# Changing a minibinder against a Naegleria protein

The target is a carboxymuconolactone decarboxylase-like domain-containing protein from Naegleria.

Target sequence: MPVSQDLEEKVKSMFGFVPNSLAEMCKDPFTIQVYLQGINLKKEHATLTFIQRHIVEYITSSLNGDEYCIQMHAKFLKTKAGFTVDELNEMKYGGLPSATSHPDVIPIIKLVRTVINKKGKLTNEDILQFENMKITRDQMYEVITSIHLKSIQNYVNNLSNPLLDERFADNSSQIQTQSSSSQQRK

Starting binder, 64 residues: MELFSDDDSPDELRNKASFVIAMLAKVGEDDEEKTFREVYERVKDNPEVRDEFLALWRRYKASR

A model of the two together, with the target as the first chain:
Amino acid sequence: MPVSQDLEEKVKSMFGFVPNSLAEMCKDPFTIQVYLQGINLKKEHATLTFIQRHIVEYITSSLNGDEYCIQMHAKFLKTKAGFTVDELNEMKYGGLPSATSHPDVIPIIKLVRTVINKKGKLTNEDILQFENMKITRDQMYEVITSIHLKSIQNYVNNLSNPLLDERFADNSSQIQTQSSSSQQRK
Amino acid sequence: MELFSDDDSPDELRNKASFVIAMLAKVGEDDEEKTFREVYERVKDNPEVRDEFLALWRRYKASR
């Protein structure tokens, strides 16, 4: 039996099915096992709320240009956390949501962008600013780790272009694809 | 705001319940038992979907 079939069974046991993106990762045992162990450890030790964790992954996926993950996290944020399509589009393109229901995501968005833009080289002033917004040093490391775990999936998706699974699609509306939709033929 | 609709077809209920489990597996949840109860309340009146959800939930919990 191929090793990738064994790893797909592990994914199915964890997720209830094999998402198209993770089926692709299963082609490399190192990649999928690092990813699965990483997300389990992240969940075990998380101090961010699950909405904040989705925000980290949505902002990371937006900066990495991975539409598969953008749509998946956008569906969750819209349907479970009440973010509007306009707020999701603002966040996708570098803005901030009004976030009246979840004001605690604003510091997280800023932190993810700062970490990625500066490649983790935060000044002492940056660190103090985030600490004043109640982000602990441990949470800064949690964010750094989450960014990079998500980026594994983002980069594999960008390389392999998996089809979005139907259960991850939002059938009621879609997050805008900026004018790049001109790729209608190729 | 709301994932489930009162007018959801059985296929929509399946997809939405499966979506919840996938997001639990990927990102986690602050209170998994509360999430279980919320989904169960939505699927309980459709026996086929309910039984499928319970099987998915059991596999998910066993994988942890």
């Amino acid at each position: 039996m191929p090793v990738s079939q064994d790893l797909e069974e592990k994914v199915k046991s964890m997720f209830g099915f094999v998402p198209n993106s993770l089926a692709e990762m299963c082609k490399d045992p190192f990649t999928i096992q690092v990813y699965l162990q990483g997300i389990n450890l992240k969940k075990e030790h998380a101090t961010l709320t699950f909405i904040q964790r989705h925000i980290v992954e949505y902002i990371t996926s937006s900066l990495n240009g991975d539409e598969y993950c953008i749509q998946m996290h956008a569906k969750f944020l819209k349907t479970k956390a009440g973010f509007t399509v306009d707020e999701l589009n603002e966040m996708k393109y570098g803005g901030l949501p009004s976030a009246t229901s979840h004001p605690d995501v604003i510091p997280i968005i800023k932190l993810v962008r700062t970490v990625i833009n500066k490649k983790g080289k935060l000044t002492n002033e940056d660190i103090l600013q985030f600490e004043n917004m109640k982000i602990t040093r441990d949470q800064m490391y949690e964010v750094i780790t989450s960014i990079h775990l998500k980026s594994i999936q983002n980069y594999v998706n960008n390389l392999s272009n998996p089809l979005l699974d139907e259960r991850f699609a939002d059938n009621s509306s879609q997050i805008q694809t900026q004018s790049s939709s001109s790729q209608q033929r190729k | 705001m709301e994932l489930f609709s009162d007018d959801d077809s059985p296929d929509e209920l399946r997809n939405k319940a499966s979506f919840v489990i996938a997001m639990l597996a990927k990102v986690g949840e602050d209170d998994e038992e509360k999430t279980f109860r919320e989904v169960y309340e939505r699927v309980k009146d459709n026996p086929e979907v309910r039984d499928e959800f319970l099987a998915l939930w059991r596999r998910y919990k066993a994988s942890r």

The site is mostly helical, with aromatic target residues (F15, F76, F168) among basic ones (K43, R53, K80, R167). The binder meets it mainly through helix 1 and nearby loops.

All structures and binding effects here are computed, not measured. Each mutant is compared with the parent, the best binder so far, and replaces it only if predicted to bind better.

## A22V/K26Q

Q: In helix 1, A22 rests on target F168. K26 touches target F15 and M72, hydrogen-bonds to Y35 and Q153, and lies near K150. What does A22V/K26Q do?

A: Predicted binding is stronger, and this becomes the parent. V22 also reaches target F15 and F17, while Q26 keeps both hydrogen bonds. Binder D30 gains a salt bridge to target R53. Fuller packing and less repulsion from K150 may both contribute.

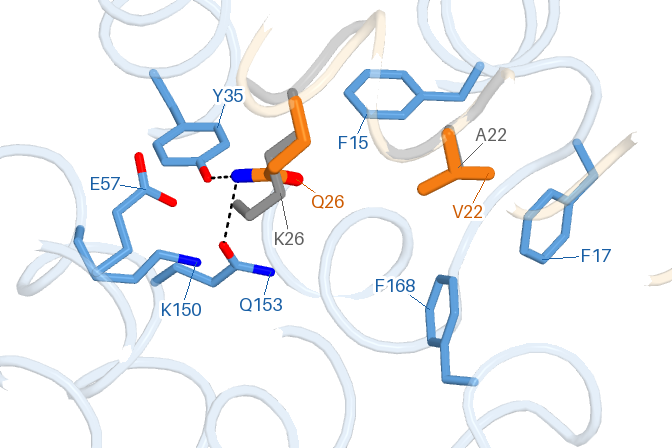
A22V/K26Q near target F15, F17, Y35, Q153 and F168, with old side chains gray, new ones orange and target residues blue. Each close-up shows one of several predicted models, with close polar atoms joined by dashes; the description keeps to bonds found in a majority of the models.

## F19Y/A25N

Q: Also in helix 1, F19 lies against target K75, F76 and F168, and A25 against F15. How does F19Y/A25N fare?

A: It is predicted to weaken binding. Both new side chains hydrogen-bond to target backbone, but binder L3 loses target T79. Polar groups may fit these greasy patches poorly.

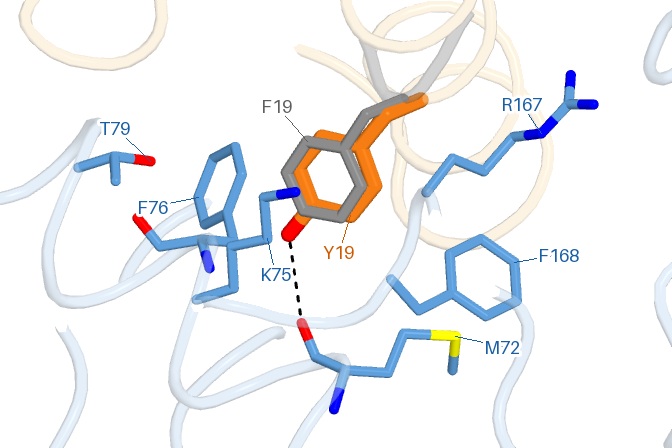
F19Y with target M72, K75, F76 and F168.

## L56F/Y60H

Q: In helix 3, L56 sits on target G16, and Y60 grazes S13, M14 and K43. What follows from L56F/Y60H?

A: A much weaker binder is expected. F56 still meets target G16, while H60 only brushes M14. Crowding at 56 or losing the tyrosine could be responsible.

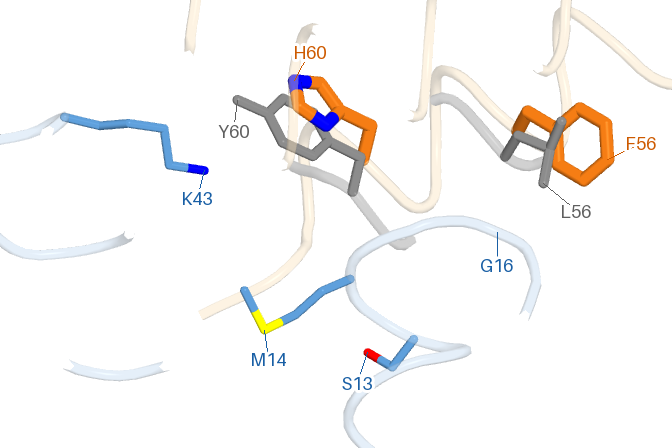
L56F/Y60H with target S13, M14, G16 and K43.

## E29D/R59G

Q: Loop residue E29 touches target F50 and pairs with K80, while R59 in helix 3 skims S13 and G16. What about E29D/R59G?

A: The pair is predicted to be helpful and is carried forward. D29 keeps target F50 without the salt bridge, and G59 hardly meets S13. These contacts do not explain the gain.

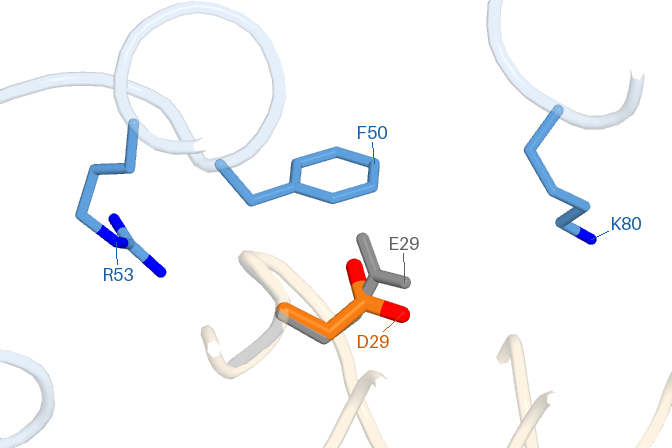
E29D with target F50, R53 and K80.

## F19W/L56F

Q: F19 contacts target K75, F76 and F168, and L56 contacts G16. How does enlarging both with F19W/L56F turn out?

A: Predicted binding is far weaker. W19 loses target F76, F56 stays on G16, and binder salt bridges to target R53 and K80 disappear. Either larger ring may displace the binder.

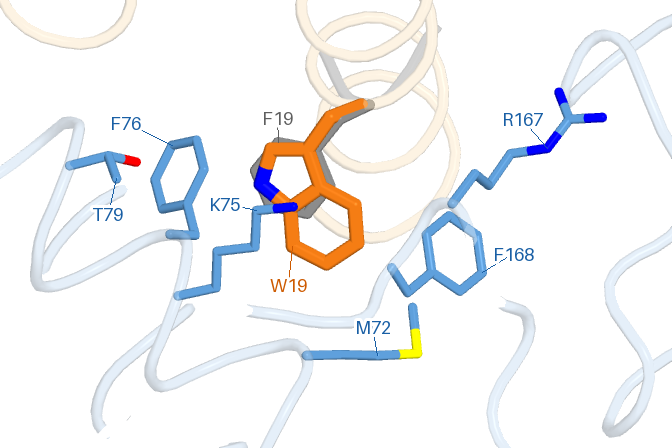
F19W with target K75, F76 and F168.

## D30E/E38A

Q: Loop residue D30 touches target T49, hydrogen-bonds to the F50 backbone and pairs with R53. E38, in helix 2, pairs with target K80. What does D30E/E38A do?

A: It is predicted to be very damaging. E30 merely rests on target F50, and A38 has no lasting contact. Aspartate's shorter reach may suit this spot, though losing E38 could also matter.

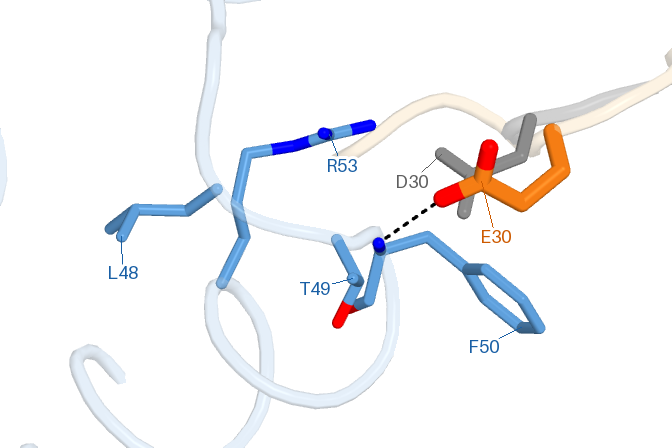
D30E with target T49, F50 and R53.

## M1L/A25G

Q: Terminal M1 brushes target residues K78 through G82. A25 touches target M14 and F15, and its backbone bonds to K43. What comes of M1L/A25G?

A: The mutant is expected to be a far weaker binder. L1 gains target K80, but G25 keeps only the backbone bond. Removing the methyl group probably costs packing and helix stability.

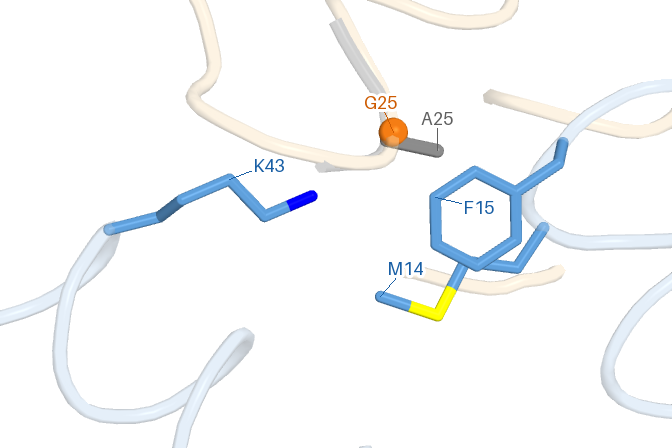
A25G with target M14, F15 and K43.

## M1L/L3F

Q: M1 is only loosely engaged, while L3, in the same loop, lies on target T79 and bonds to its backbone. How does M1L/L3F compare?

A: Predicted binding is weaker. L1 meets target K80 and F3 stays on T79, but the backbone bond goes. Binder M23 also loses target H54 and M72, suggesting a shifted fit.

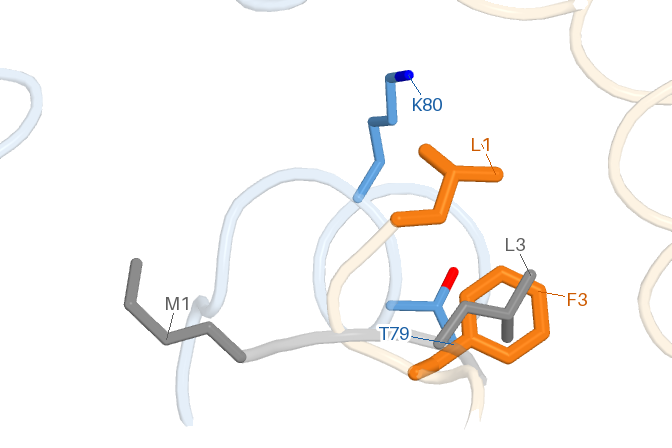
M1L/L3F near target T79 and K80, with the old binder laid onto the new pose.

## E2Q/D30P

Q: Loop residue E2 grazes target T79, and D30 engages T49, F50 and R53. What is the effect of E2Q/D30P?

A: It is predicted to weaken binding sharply. Q2 gains a backbone bond to target T79. P30 touches target F50 and R53 but forms neither of aspartate's polar links, the likelier cause.

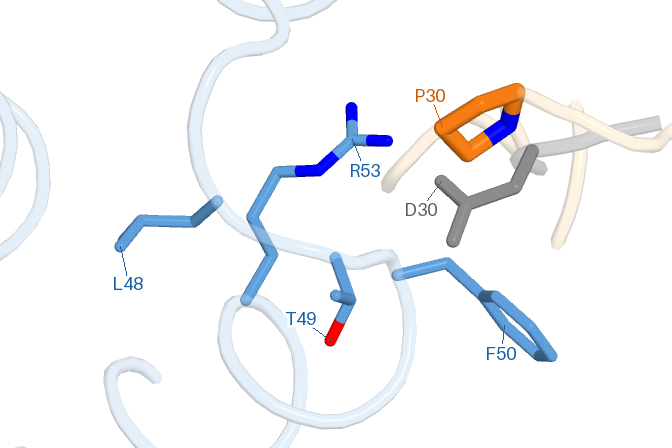
D30P with target T49, F50 and R53.

## Y60L

Q: Y60 in helix 3 makes only glancing contact with target S13, M14 and K43. What does Y60L do alone?

A: This change is predicted to be very harmful. L60 still skims target S13 and M14, but binder A25 loses target M14 and binder D30 loses its salt bridge. Tyrosine may support the binder's shape, as its own contacts explain little.

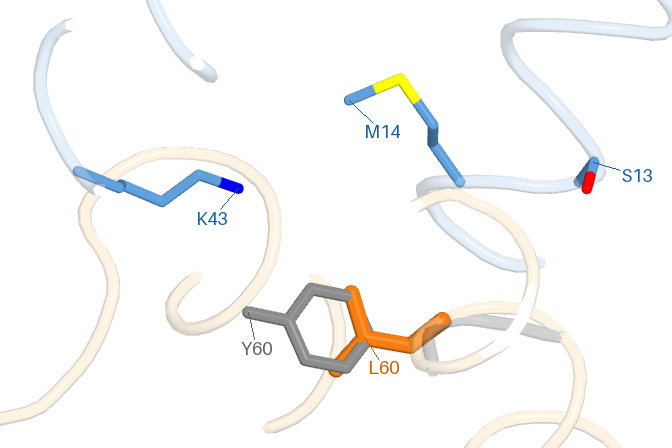
Y60L with target S13, M14 and K43.

## M1F/Y60I

Q: M1 lightly touches the target around K80, and Y60 around M14. How does M1F/Y60I fare?

A: Predicted binding is much weaker, and the binder cannot be placed reliably. That fits a need for tyrosine at 60, although F1 may contribute.

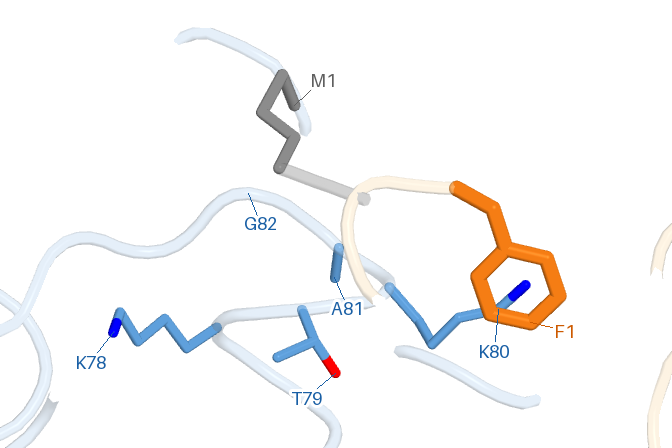
M1F near target K78 through G82, with the mutant laid onto the parent's pose.

## S18R

Q: S18 in helix 1 lies against target R167 and hydrogen-bonds to it. What happens with S18R?

A: It is predicted to be highly damaging, leaving no dependable pose. A long, positive side chain probably crowds and repels the target arginine.

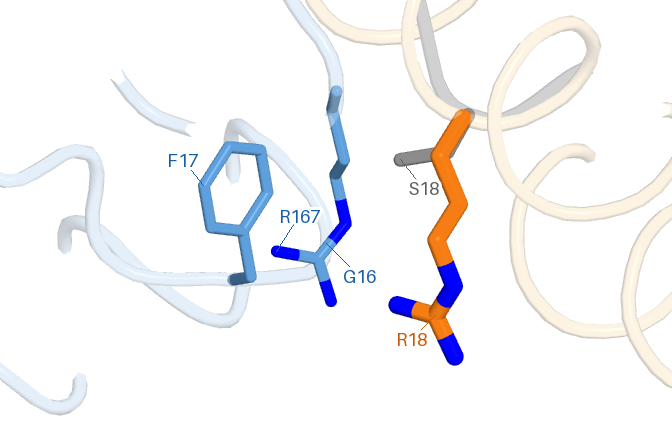
S18R with target G16, F17 and R167.

## L3N/R64E

Q: L3 holds target T79, while terminal R64 sits near the like charge of target K43. What does L3N/R64E bring?

A: A weaker binder is expected. E64 removes the repulsion but finds no steady partner. N3 touches target T79 without the backbone bond, so the loop may be less secure.

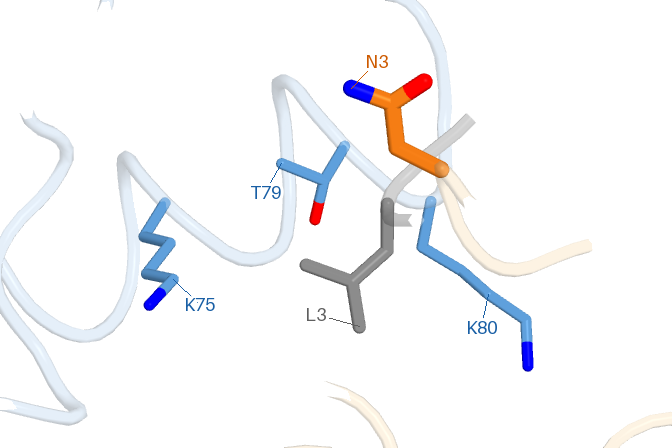
L3N with target K75, T79 and K80.

## Q26Y/V27E

Q: In helix 1, Q26 hydrogen-bonds to target Y35 and Q153, and V27 rests on R53 and H54. How does Q26Y/V27E turn out?

A: The pair is predicted to be harmful. Y26 adds packing but loses the bond to target Y35. E27 pairs with target K42 and R53, yet approaches negative E57 and may take R53 away from binder D30.

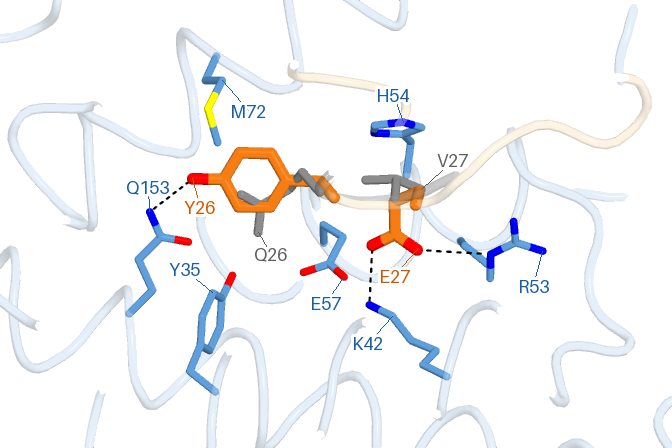
Q26Y/V27E with target Y35, K42, R53, E57 and Q153.

## L3Y/I21T

Q: L3 contacts target T79, and I21 in helix 1 skims M14 and F15. What follows from L3Y/I21T?

A: Predicted binding is far weaker, with no trustworthy placement. A ring may disturb the loop, or threonine may destabilize the helix.

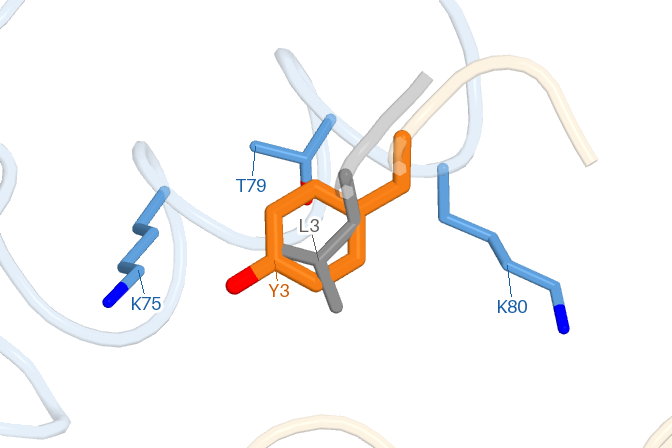
L3Y with target K75, T79 and K80.

## L56S

Q: L56 in helix 3 lies against target G16. What does L56S do?

A: It is predicted to strengthen binding and becomes the parent. S56 scarcely touches target G16, but binder I21 now meets target F15, and binder S63 hydrogen-bonds to target N40. Less bulk may let the binder settle closer, consistent with both L56F mutants.

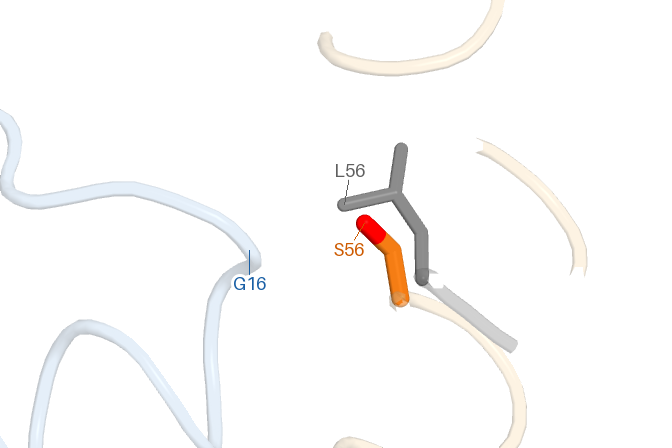
L56S with target G16.

## M23Q/L24S

Q: In helix 1, M23 lies against target H54, M72 and F76, while L24 brushes K43. How does M23Q/L24S compare?

A: Predicted binding is weaker. Q23 loses target M72, S24 remains peripheral, and binder Q26 and D30 lose their links to target Q153 and R53. Polar replacements probably loosen hydrophobic packing.

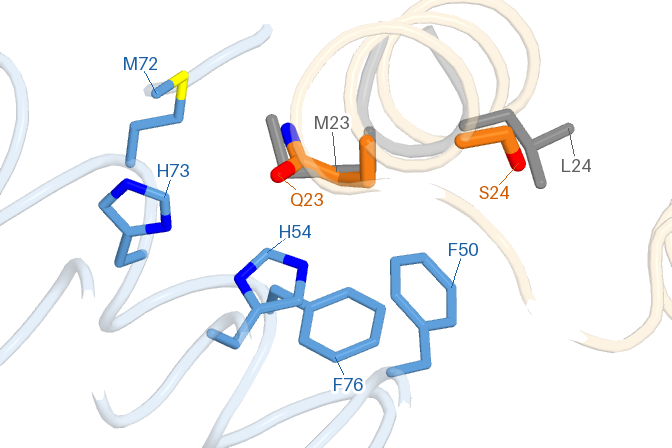
M23Q/L24S with target F50, H54, M72 and F76.

## What the target wants

The best design carries A22V/K26Q/E29D/L56S/R59G and is expected to bind far more strongly than the start.

Final sequence: MELFSDDDSPDELRNKASFVIVMLAQVGDDDEEKTFREVYERVKDNPEVRDEFLASWRGYKASR

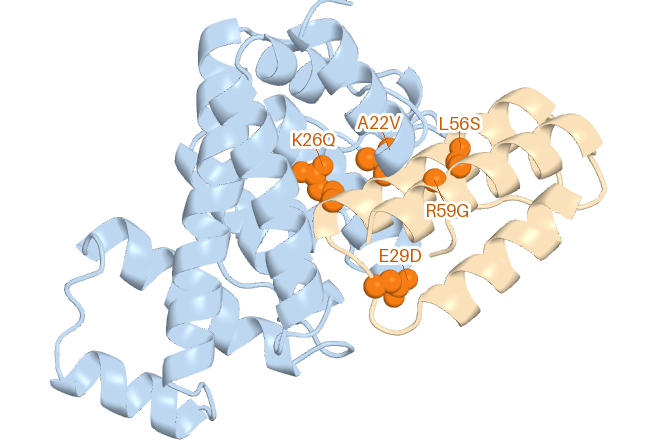
The final complex, with the target pale blue, the binder pale orange and changed side chains as orange spheres.

The predictions favor a hydrophobic face on helix 1, with binder F19, V22, M23 and A25 covering target M14, F15, F76 and F168. Around it they favor small, polar S18 beside target R167, neutral Q26 bonding to target Y35 and Q153, and short, acidic D30 at target F50 and R53. Binder L3 secures the opening loop at target T79. Helix 3 does best with a small residue at 56 and tyrosine at 60.

The predictions argue against arginine at binder position 18, bulk at 56, polar groups on the hydrophobic face, and replacing L3, D30 or Y60. Only S18R, L56S and Y60L are tested alone, so the other preferences are less certain.